Nanobody substitutions against a MarR family regulator

The target is a MarR family transcriptional regulator from Burkholderiaceae, possibly a single domain of it: MDDFFSARTGHRVSETQQDSFHTMPVSELSAKQQMVMDCFDSPETLLAREDISARTNLKLSSVCGRARELLDAERLAKRGTRKCTATGKSQELLGLPVA

The starting binder is a nanobody, numbered sequentially along its chain: QVQLVESGGGVVQTGDSLMLSCTVSGHTSSVKSVGWFRQTPRKQREFVAAINWDTGIAIYGNSVKGRFTVSRDNAKNMVYLRMNSLKPEDTAVYFCAVNLKRWYLTGSPERYDYWGQGTQVTVSS

Here is the predicted structure of the unmutated complex.
């Protein structure tokens, strides 16, 4: 079973695998992927997808797509949770990968 | 100011291995990551690999993934590119570059602040 590989740009989203010709180039970031990555301005920066949406003015759905791509490509990592006071639900925090 | 010097280029045969070195000097405390790029006369610069200076985490271009390895030695201010299973398509001038501003790794050349002069790698069929 092959997962959608998140290194793809949002415009050309397709089913991807971690092997060979179906993976997005990991090295090339789309404009929206770069906007998301630019939010992480230190190794300690942790942001929920909603924080990224607010900082970039991208729709939350667009941020979620880019985050999944960047997580699958290991350009971002899951680094904790925070409770959203407005909804009471846990929000996953993203950050730069750590060794 | 940061200065970069590549070395280790040369002429090799298809299937050979080669290791390139990048010496980083100057204000090296500001370096966040080092990238390797390559260029042939008729194409835009192609991303090869990048490595986080502090963590050693790396990313690779799809055309070299599984064949090339980037590593670093911060005590010597060196970054290495080990190239295995070389193909004629790998023939290019190889450049190293430093990113001083962004903590994330990227293959976008415009994000790199200083560049070396390059070293030629030629792979004969």
């Amino acid at each position: 079973m092959d997962d959608f590989f998140s290194a793809r740009t949002g415009h050309r989203v397709s089913e991807t695998q971690q092997d060979s010709f179906h993976t997005m180039p990991v090295s090339e970031l789309s404009a929206k992927q770069q906007m998301v990555m630019d939010c992480f301005d230190s190794p300690e920066t942790l942001l929920a997808r909603e924080d990224i949406s607010a900082r970039t003015n991208l729709k939350l759905s667009s941020v979620c797509g880019r985050a999944r791509e960047l997580l699958d490509a290991e350009r971002l990592a899951k680094r904790g949770t925070r409770k959203c006071t407005a909804t009471g639900k846990s929000q996953e925090l993203l950050g730069l990968p750590v060794a | 100011q940061v200065q970069l010097v590549e070395s280790g280029g040369g002429v090799v045969q298809t299937g050979d291995s080669l290791m390139l070195s990048c010496t980083v000097s100057g204000h090296t405390s500001s370096v966040k990551s080092v990238g390797w790029f390559r260029q042939t006369p008729r194409k835009q610069r192609e991303f090869v690999a990048a490595i986080n200076w502090d963590t050693g985490i790396a990313i690779y271009g799809n055309s070299v993934k599984g064949r090339f390895t980037v590593s670093r030695d911060n005590a010597k201010n060196m970054v290495y590119l080990r190239m295995n299973s070389l193909k004629p398509e790998d023939t290019a001038v190889y450049f190293c570059a430093v990113n001083l501003k962004r903590w994330y790794l990227t293959g976008s050349p415009e994000r790199y602040d200083y560049w070396g002069q390059g070293t030629q790698v030629t792979v004969s069929s």

Every structure and binding effect described here is a computational prediction, not a measurement.

The first variant changes L to F at position 105 and S to H at position 108, both in the binder's CDR3. The starting design has no reliable pose, so neither old residue has known contacts. True or false: these substitutions are predicted to favor binding. False; they are expected to disfavor it. The variant cannot be placed reliably either, so no contacts explain the decline, and the starting design remains the incumbent.

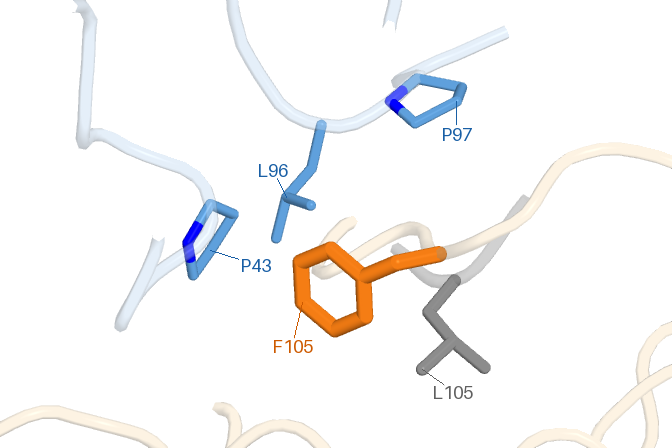
Overlay of L to F at position 105 near target P43, L96 and P97, with the old side chain gray, the new one orange and target residues blue. Here and below, any dashes link polar atoms that lie close in one sampled model; the text counts only contacts that most of the models share.

Take Y to K at position 104 with S to R at position 108, two CDR3 residues with no assignable partners in the incumbent. Can you tell whether these substitutions damage the modelled interface? Yes, binding likely suffers. The pair adds positive charge and removes an aromatic ring, but without a dependable pose the cause stays unknown. Both are dropped.

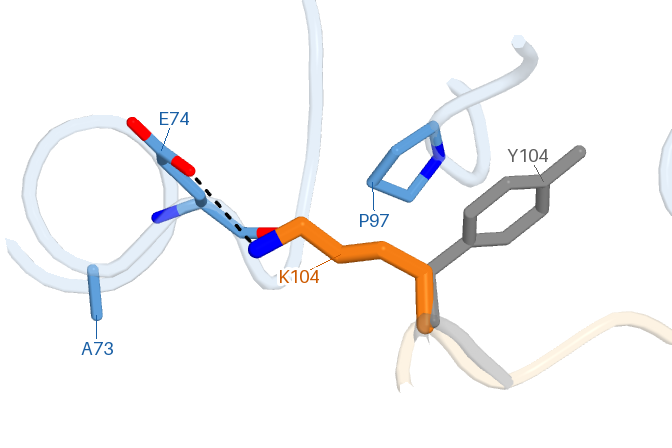
Overlay of Y to K at position 104 near target A73, E74 and P97.

In CDR2, the binder's I57 likewise has no established contacts. What is the expected affinity change for I to G at position 57? An increase, and this variant becomes the incumbent. A credible pose emerges, with G57 grazing P97, V98 and A99 at the target's C-terminal end. Glycine has no side chain and permits unusual backbone angles, so it may let CDR2 settle against this stretch.

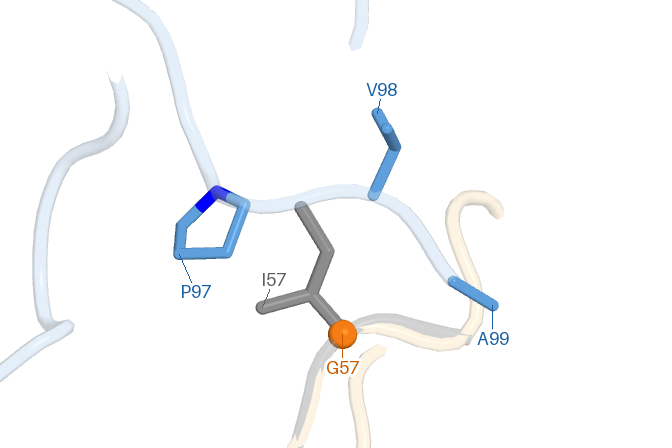
Overlay of I to G at position 57 near target P97, V98 and A99.

The binder's D54 rests against target P43, close to the similarly charged E44, while its I59 lies against target R75. Do D to V at position 54 and I to H at position 59, both in CDR2, make the binder stickier in the prediction? No, much less sticky, and the incumbent stays. The pose becomes unreliable. Removing an acid near E44 looks chemically helpful, which casts suspicion on the histidine, but this pair cannot separate the two.

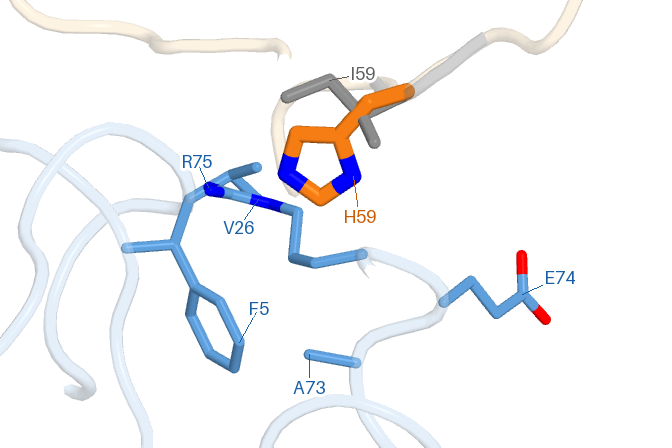
Overlay of I to H at position 59 among target F5, V26, A73, E74 and R75.

Now I to H at position 59 comes with Y to W at position 104. I59 contacts target R75, and Y104 hydrogen-bonds to Q34 and D38 while pressing against M37 and D38 on a target helix. Is this variant predicted to bind worse? Yes, far worse, and it is set aside. No trustworthy pose remains. Both CDR2 and CDR3 contacts are altered, so either substitution could be responsible.

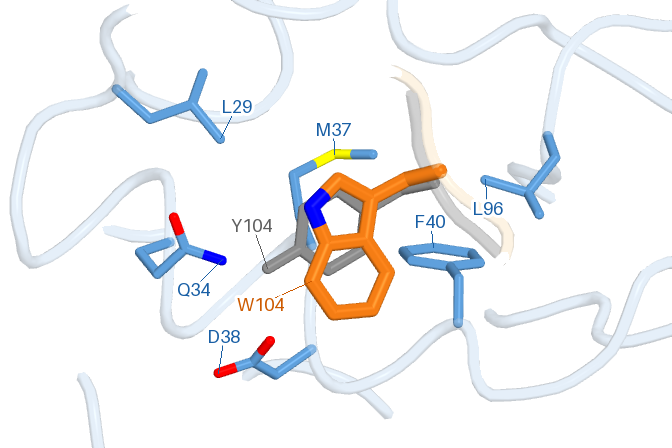
Overlay of Y to W at position 104 among target L29, Q34, M37, D38, F40 and L96.

The binder's T55 nestles against target P43 and V98, hydrogen-bonds to the backbone of P97, and makes a backbone-to-backbone hydrogen bond with A99. Its L105 only brushes target R75. Do T to N at position 55 and L to V at position 105 bring stronger computed binding than the incumbent's? No, predicted binding weakens, and neither is kept. The placement turns uncertain. Asparagine may fit poorly where threonine offers both a hydroxyl and a methyl group, though the valine could also contribute.

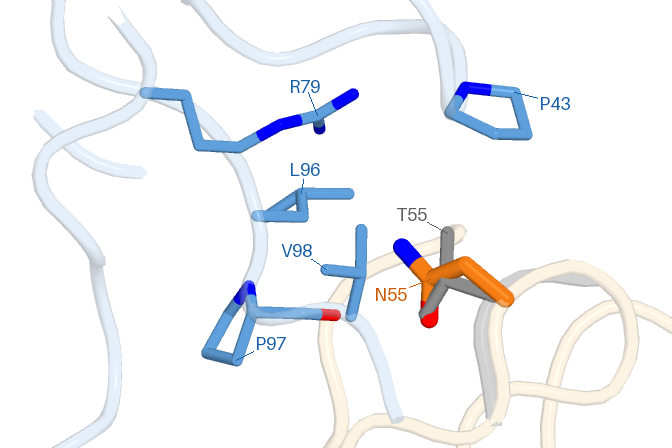
Overlay of T to N at position 55 near target P43, R79, L96, P97 and V98.

Consider Y to F at position 104 with L to M at position 105. Y104 has hydrogen bonds to target Q34 and D38 and nonpolar contact with M37, whereas L105 skims R75. True or false: this pair would favor modelled binding. False; it is predicted to disfavor binding strongly, and the incumbent stands. The variant has no dependable pose. Phenylalanine lacks tyrosine's hydroxyl, so lost hydrogen bonding is a plausible cause, although methionine's share is unknown.

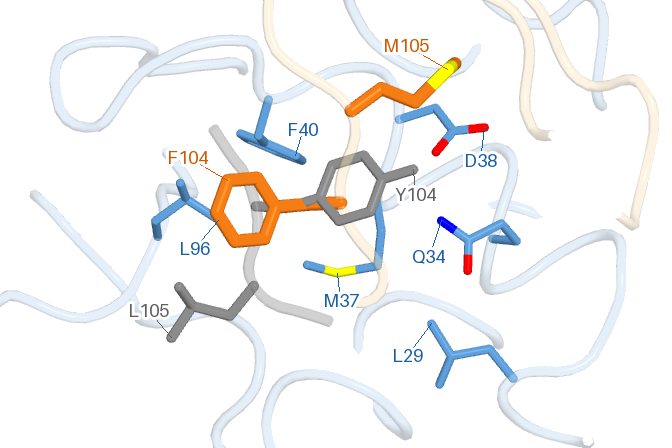
Y to F at position 104 and L to M at position 105, with target L29, Q34, M37, D38, F40 and L96.

Here I to H at position 59 is made alone, replacing the isoleucine that leans on target R75. Does it harm the predicted interface? Yes, binding likely suffers badly, and isoleucine stays. The pose is no longer credible, perhaps because a polar ring cannot reproduce isoleucine's fit in this setting. This substitution could by itself account for both earlier declines that included it, so those say little about its companions.

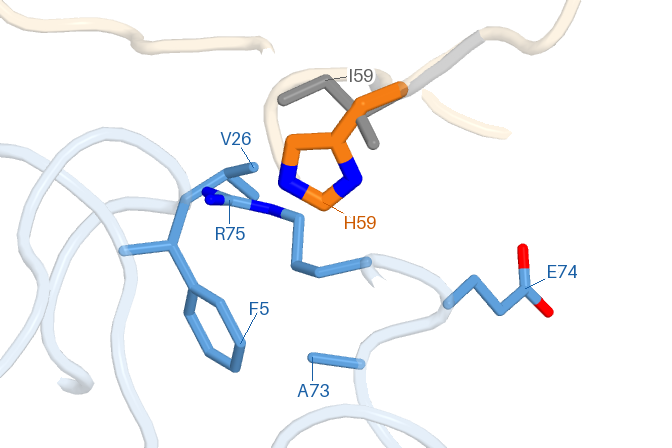
Overlay of I to H at position 59 with target F5, V26, A73, E74 and R75.

Another variant combines Y to W at position 104 with G to A at position 107. Y104 engages target Q34, M37 and D38, while G107 has no consistent partner. What affinity change is expected? A large increase, making this the new incumbent. The binder repositions, and W104 lies against target L29, Q34, M37 and D38, with a hydrogen bond to D38. A107 lightly touches V26 and E28. The indole probably covers more nonpolar surface while still donating a hydrogen bond, and alanine may steady the loop, but the gain belongs to the pair.

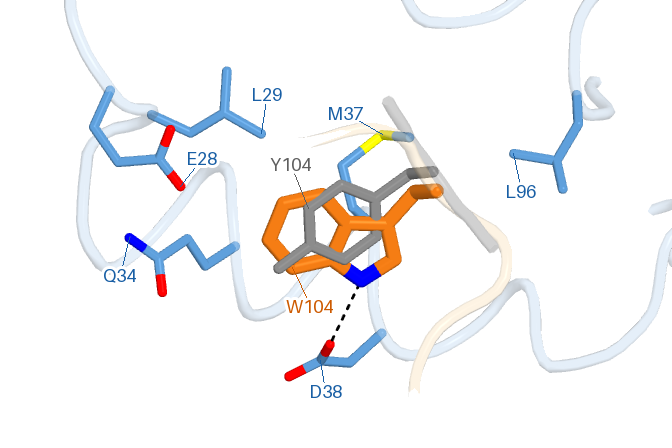
Y to W at position 104 among target E28, L29, Q34, M37, D38 and L96.

With W104 and A107 in place, the binder's I59 still contacts target R75. Is I to H at position 59 predicted to make this incumbent stickier? No, far less sticky, so it is not adopted. Once more the binder cannot be placed with confidence. The altered CDR3 is apparently not enough to accommodate histidine.

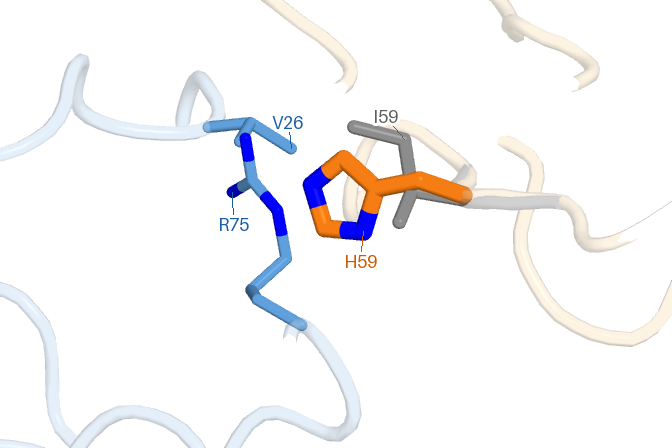
Overlay of I to H at position 59 beside target V26 and R75.

The same isoleucine, resting on target R75, is next replaced by a larger residue. Is the variant with I to W at position 59 expected to bind worse? Yes, much worse, and the incumbent is retained. Tryptophan can stack against arginine, but no reliable pose supports that here. Its bulk may be too much for the space.

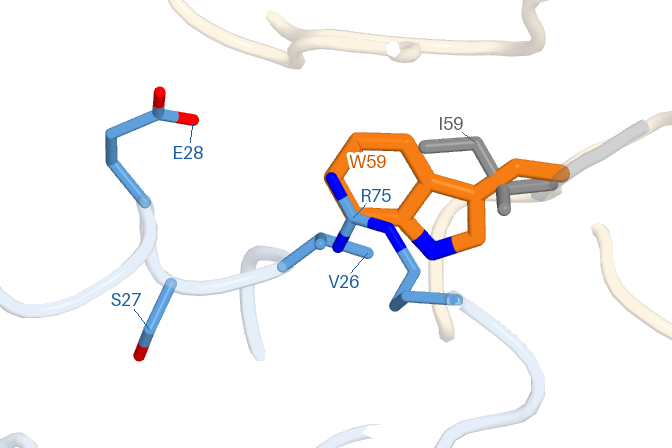
Overlay of I to W at position 59 near target V26, S27, E28 and R75.

The binder's G56 just reaches target A99, and its W104 covers L29, Q34, M37 and D38, hydrogen-bonding to the last. Do G to T at position 56 and W to F at position 104 strengthen predicted binding? No, it weakens sharply, and both are discarded. The pose becomes doubtful. Phenylalanine is smaller and its side chain cannot donate a hydrogen bond to D38, while threonine may restrict the CDR2 turn. Either could explain the loss.

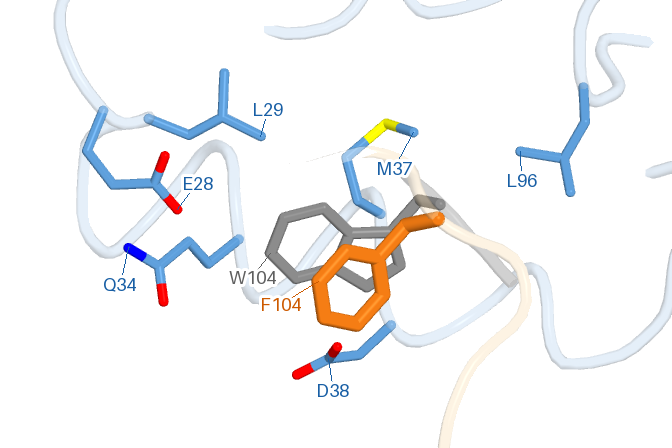
Overlay of W to F at position 104 among target E28, L29, Q34, M37, D38 and L96.

The next substitutions are G to V at position 57 and S to K at position 108. G57 has slight contact with target P97 and A99, as S108 does with E28. True or false: the prediction favors this pair over the incumbent. False; computed binding falls a long way, and the pair is dropped. V57 presses on target P97, V98 and A99, and K108 lies against E28 without a salt bridge. The binder shifts, moving D54 away from target E44 but costing T55 its contact with P43 and its hydrogen bond to P97. Bulk at position 57 may displace T55, which would fit the earlier benefit of removing isoleucine, though lysine may play a part.

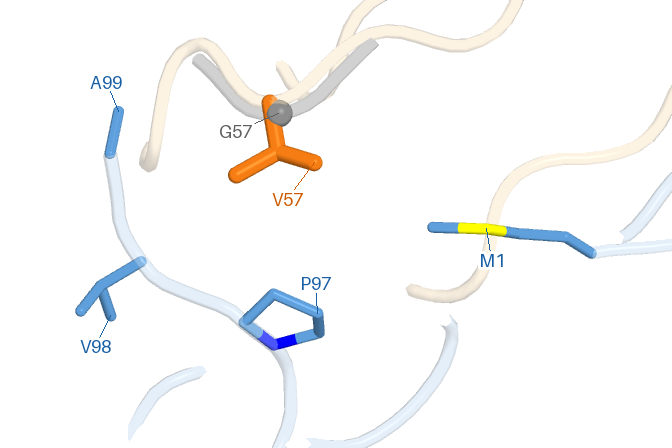
Overlay of G to V at position 57 near target M1, P97, V98 and A99.

The binder's D54 sits against target P43 with the negative E44 nearby. Would D to N at position 54 damage the modelled interface? No, binding likely holds about level, and the incumbent keeps its place. N54 preserves the P43 contact and removes the like-charge pairing, but the binder's E110 now approaches target E28. One repulsion may offset the other, or the charge at position 54 may matter little here.

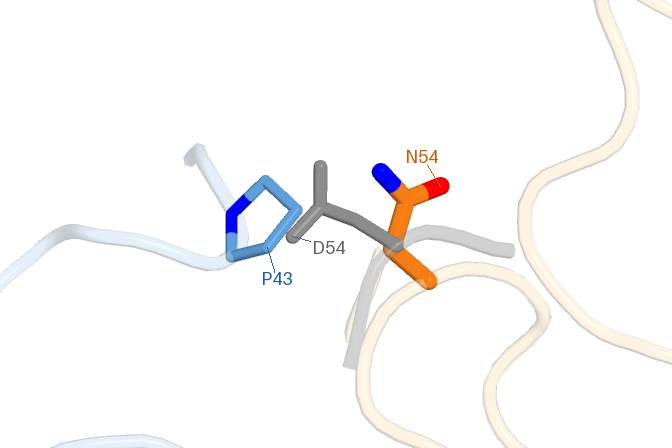
D to N at position 54 beside target P43.

In CDR3, R102 forms a salt bridge with target D38, and S108 grazes target E28. What is the expected affinity change for R to G at position 102 with S to R at position 108? A large decrease, so neither is carried forward. No convincing pose survives. Glycine removes the salt bridge and may loosen the loop. Arginine could contribute too, since no variant with a larger residue at position 108 has helped.

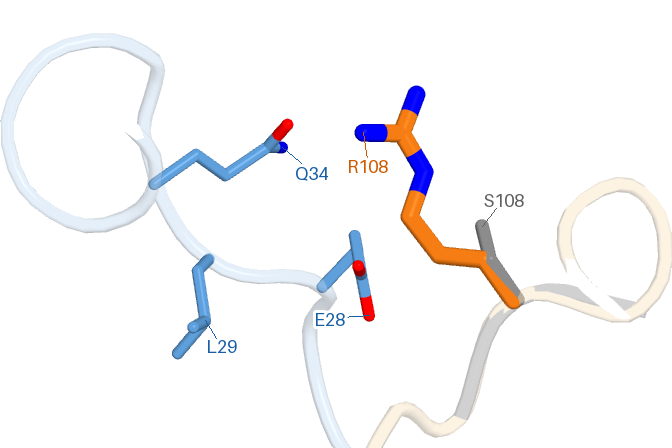
Overlay of S to R at position 108 near target E28, L29 and Q34.

The binder's W103 lies along target D41, S42 and P43, and the backbone of its L105 hydrogen-bonds to target R75. Do W to R at position 103 and L to E at position 105 make the modelled binder stickier? No, far less sticky, and the incumbent is unchanged. The new charges might seem to complement D41 and R75, yet the variant has no reliable placement. This region probably depends more on nonpolar shape than on charge, though the two effects cannot be separated.

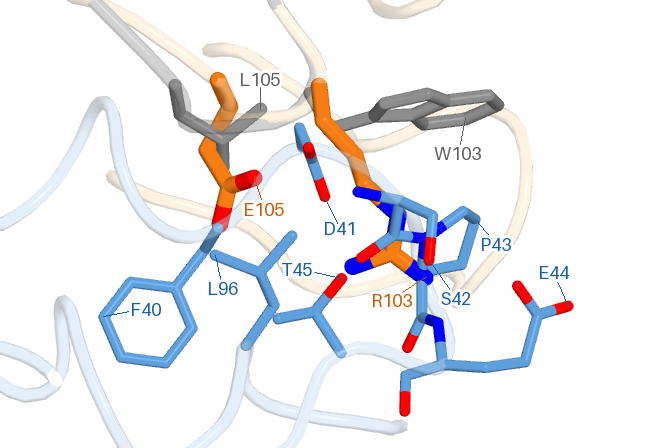
Overlay of W to R at position 103 and L to E at position 105, with target F40, D41, S42, P43, E44, T45 and L96.

D to V at position 54 and I to H at position 59 are now made together on the incumbent carrying G57, W104 and A107. D54 contacts target P43 near E44, and I59 contacts R75. Is this variant predicted to bind worse? No, better, and it becomes the incumbent. V54 rests on P43 with no charge to oppose E44, while H59 both touches and hydrogen-bonds to R75. The pose shifts, giving W103 a hydrogen bond to the backbone of target D41 and taking the binder's F47 off target V26. Histidine alone hurts this background, and the same pair hurts before W104 and A107 arrive. Its benefit therefore seems to depend on a placement that valine and the altered CDR3 allow together.

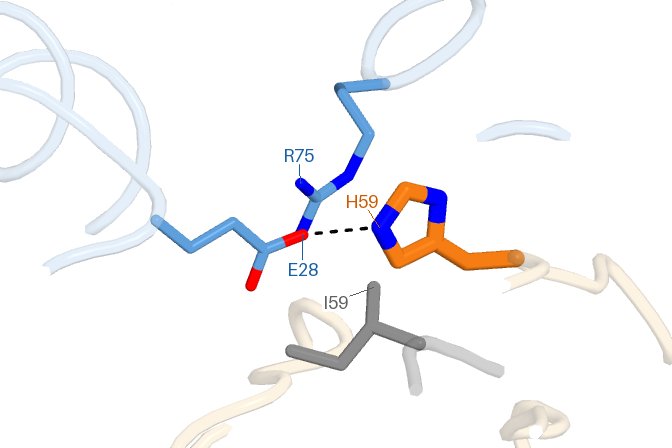
I to H at position 59 with target E28 and R75.

The binder's T55 contacts target P43 and V98 and hydrogen-bonds to the backbones of P97 and A99, while G57 brushes P97 through A99. Do T to A at position 55 and G to N at position 57 bring stronger predicted binding? No, it weakens greatly, and the incumbent remains. The pose cannot be trusted. Alanine lacks the hydroxyl that presumably bonds to P97, and asparagine may crowd the target's tail, so both are plausible causes.

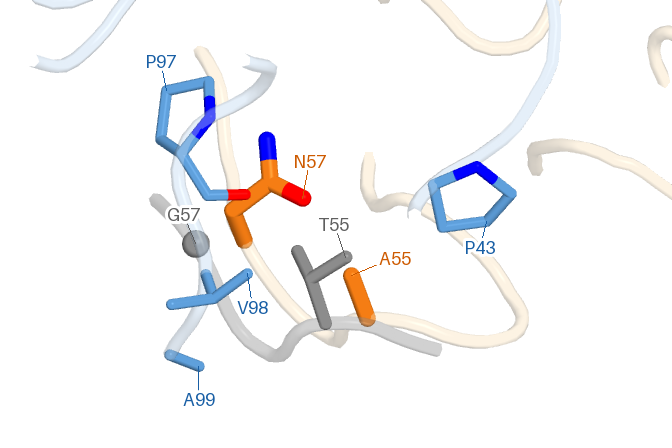
T to A at position 55 and G to N at position 57, with target P43, P97, V98 and A99.

The best design overall carries V54, G57, H59, W104 and A107. It is predicted to bind far better than the starting design, although its modelled interface is only moderately confident. Its sequence is: QVQLVESGGGVVQTGDSLMLSCTVSGHTSSVKSVGWFRQTPRKQREFVAAINWVTGGAHYGNSVKGRFTVSRDNAKNMVYLRMNSLKPEDTAVYFCAVNLKRWWLTASPERYDYWGQGTQVTVSS

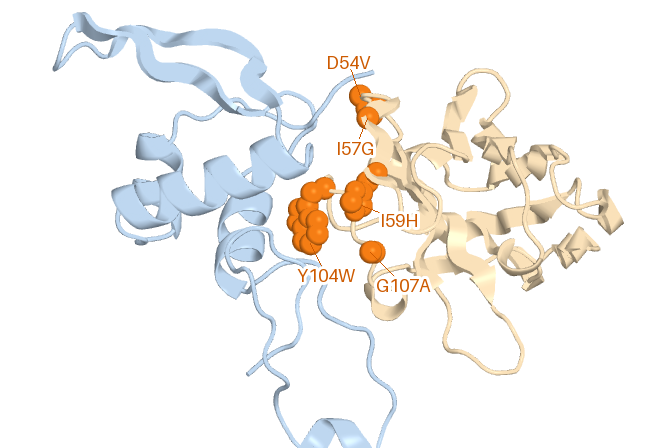
The whole final complex, with the target pale blue, the binder pale orange and side chains that differ from the start as orange spheres.

Against this target, the predictions favor a CDR3 that meets the helix around D38 with a positive R102 for the salt bridge and a large, hydrogen-bonding aromatic at position 104, where tryptophan also covers target L29, Q34 and M37. W103 supplies a broad ring against target D41 through P43. The backbones of L105 and the small A107 hydrogen-bond to target R75 and E28, respectively.

In CDR2, the predictions favor threonine at position 55 and glycine at position 57 to fit the target's tail from P97 to A99. Valine at position 54 against target P43 and histidine at position 59 against R75 are favored as a pair, and only alongside W104 and A107; otherwise isoleucine is the safer choice at 59.

The predictions discourage tryptophan at position 59 and added bulk at 57. With less certainty, because these substitutions come in pairs, they also discourage phenylalanine at 104, larger residues at 56 or 108, new charges at 103 through 105, and replacing T55 or R102.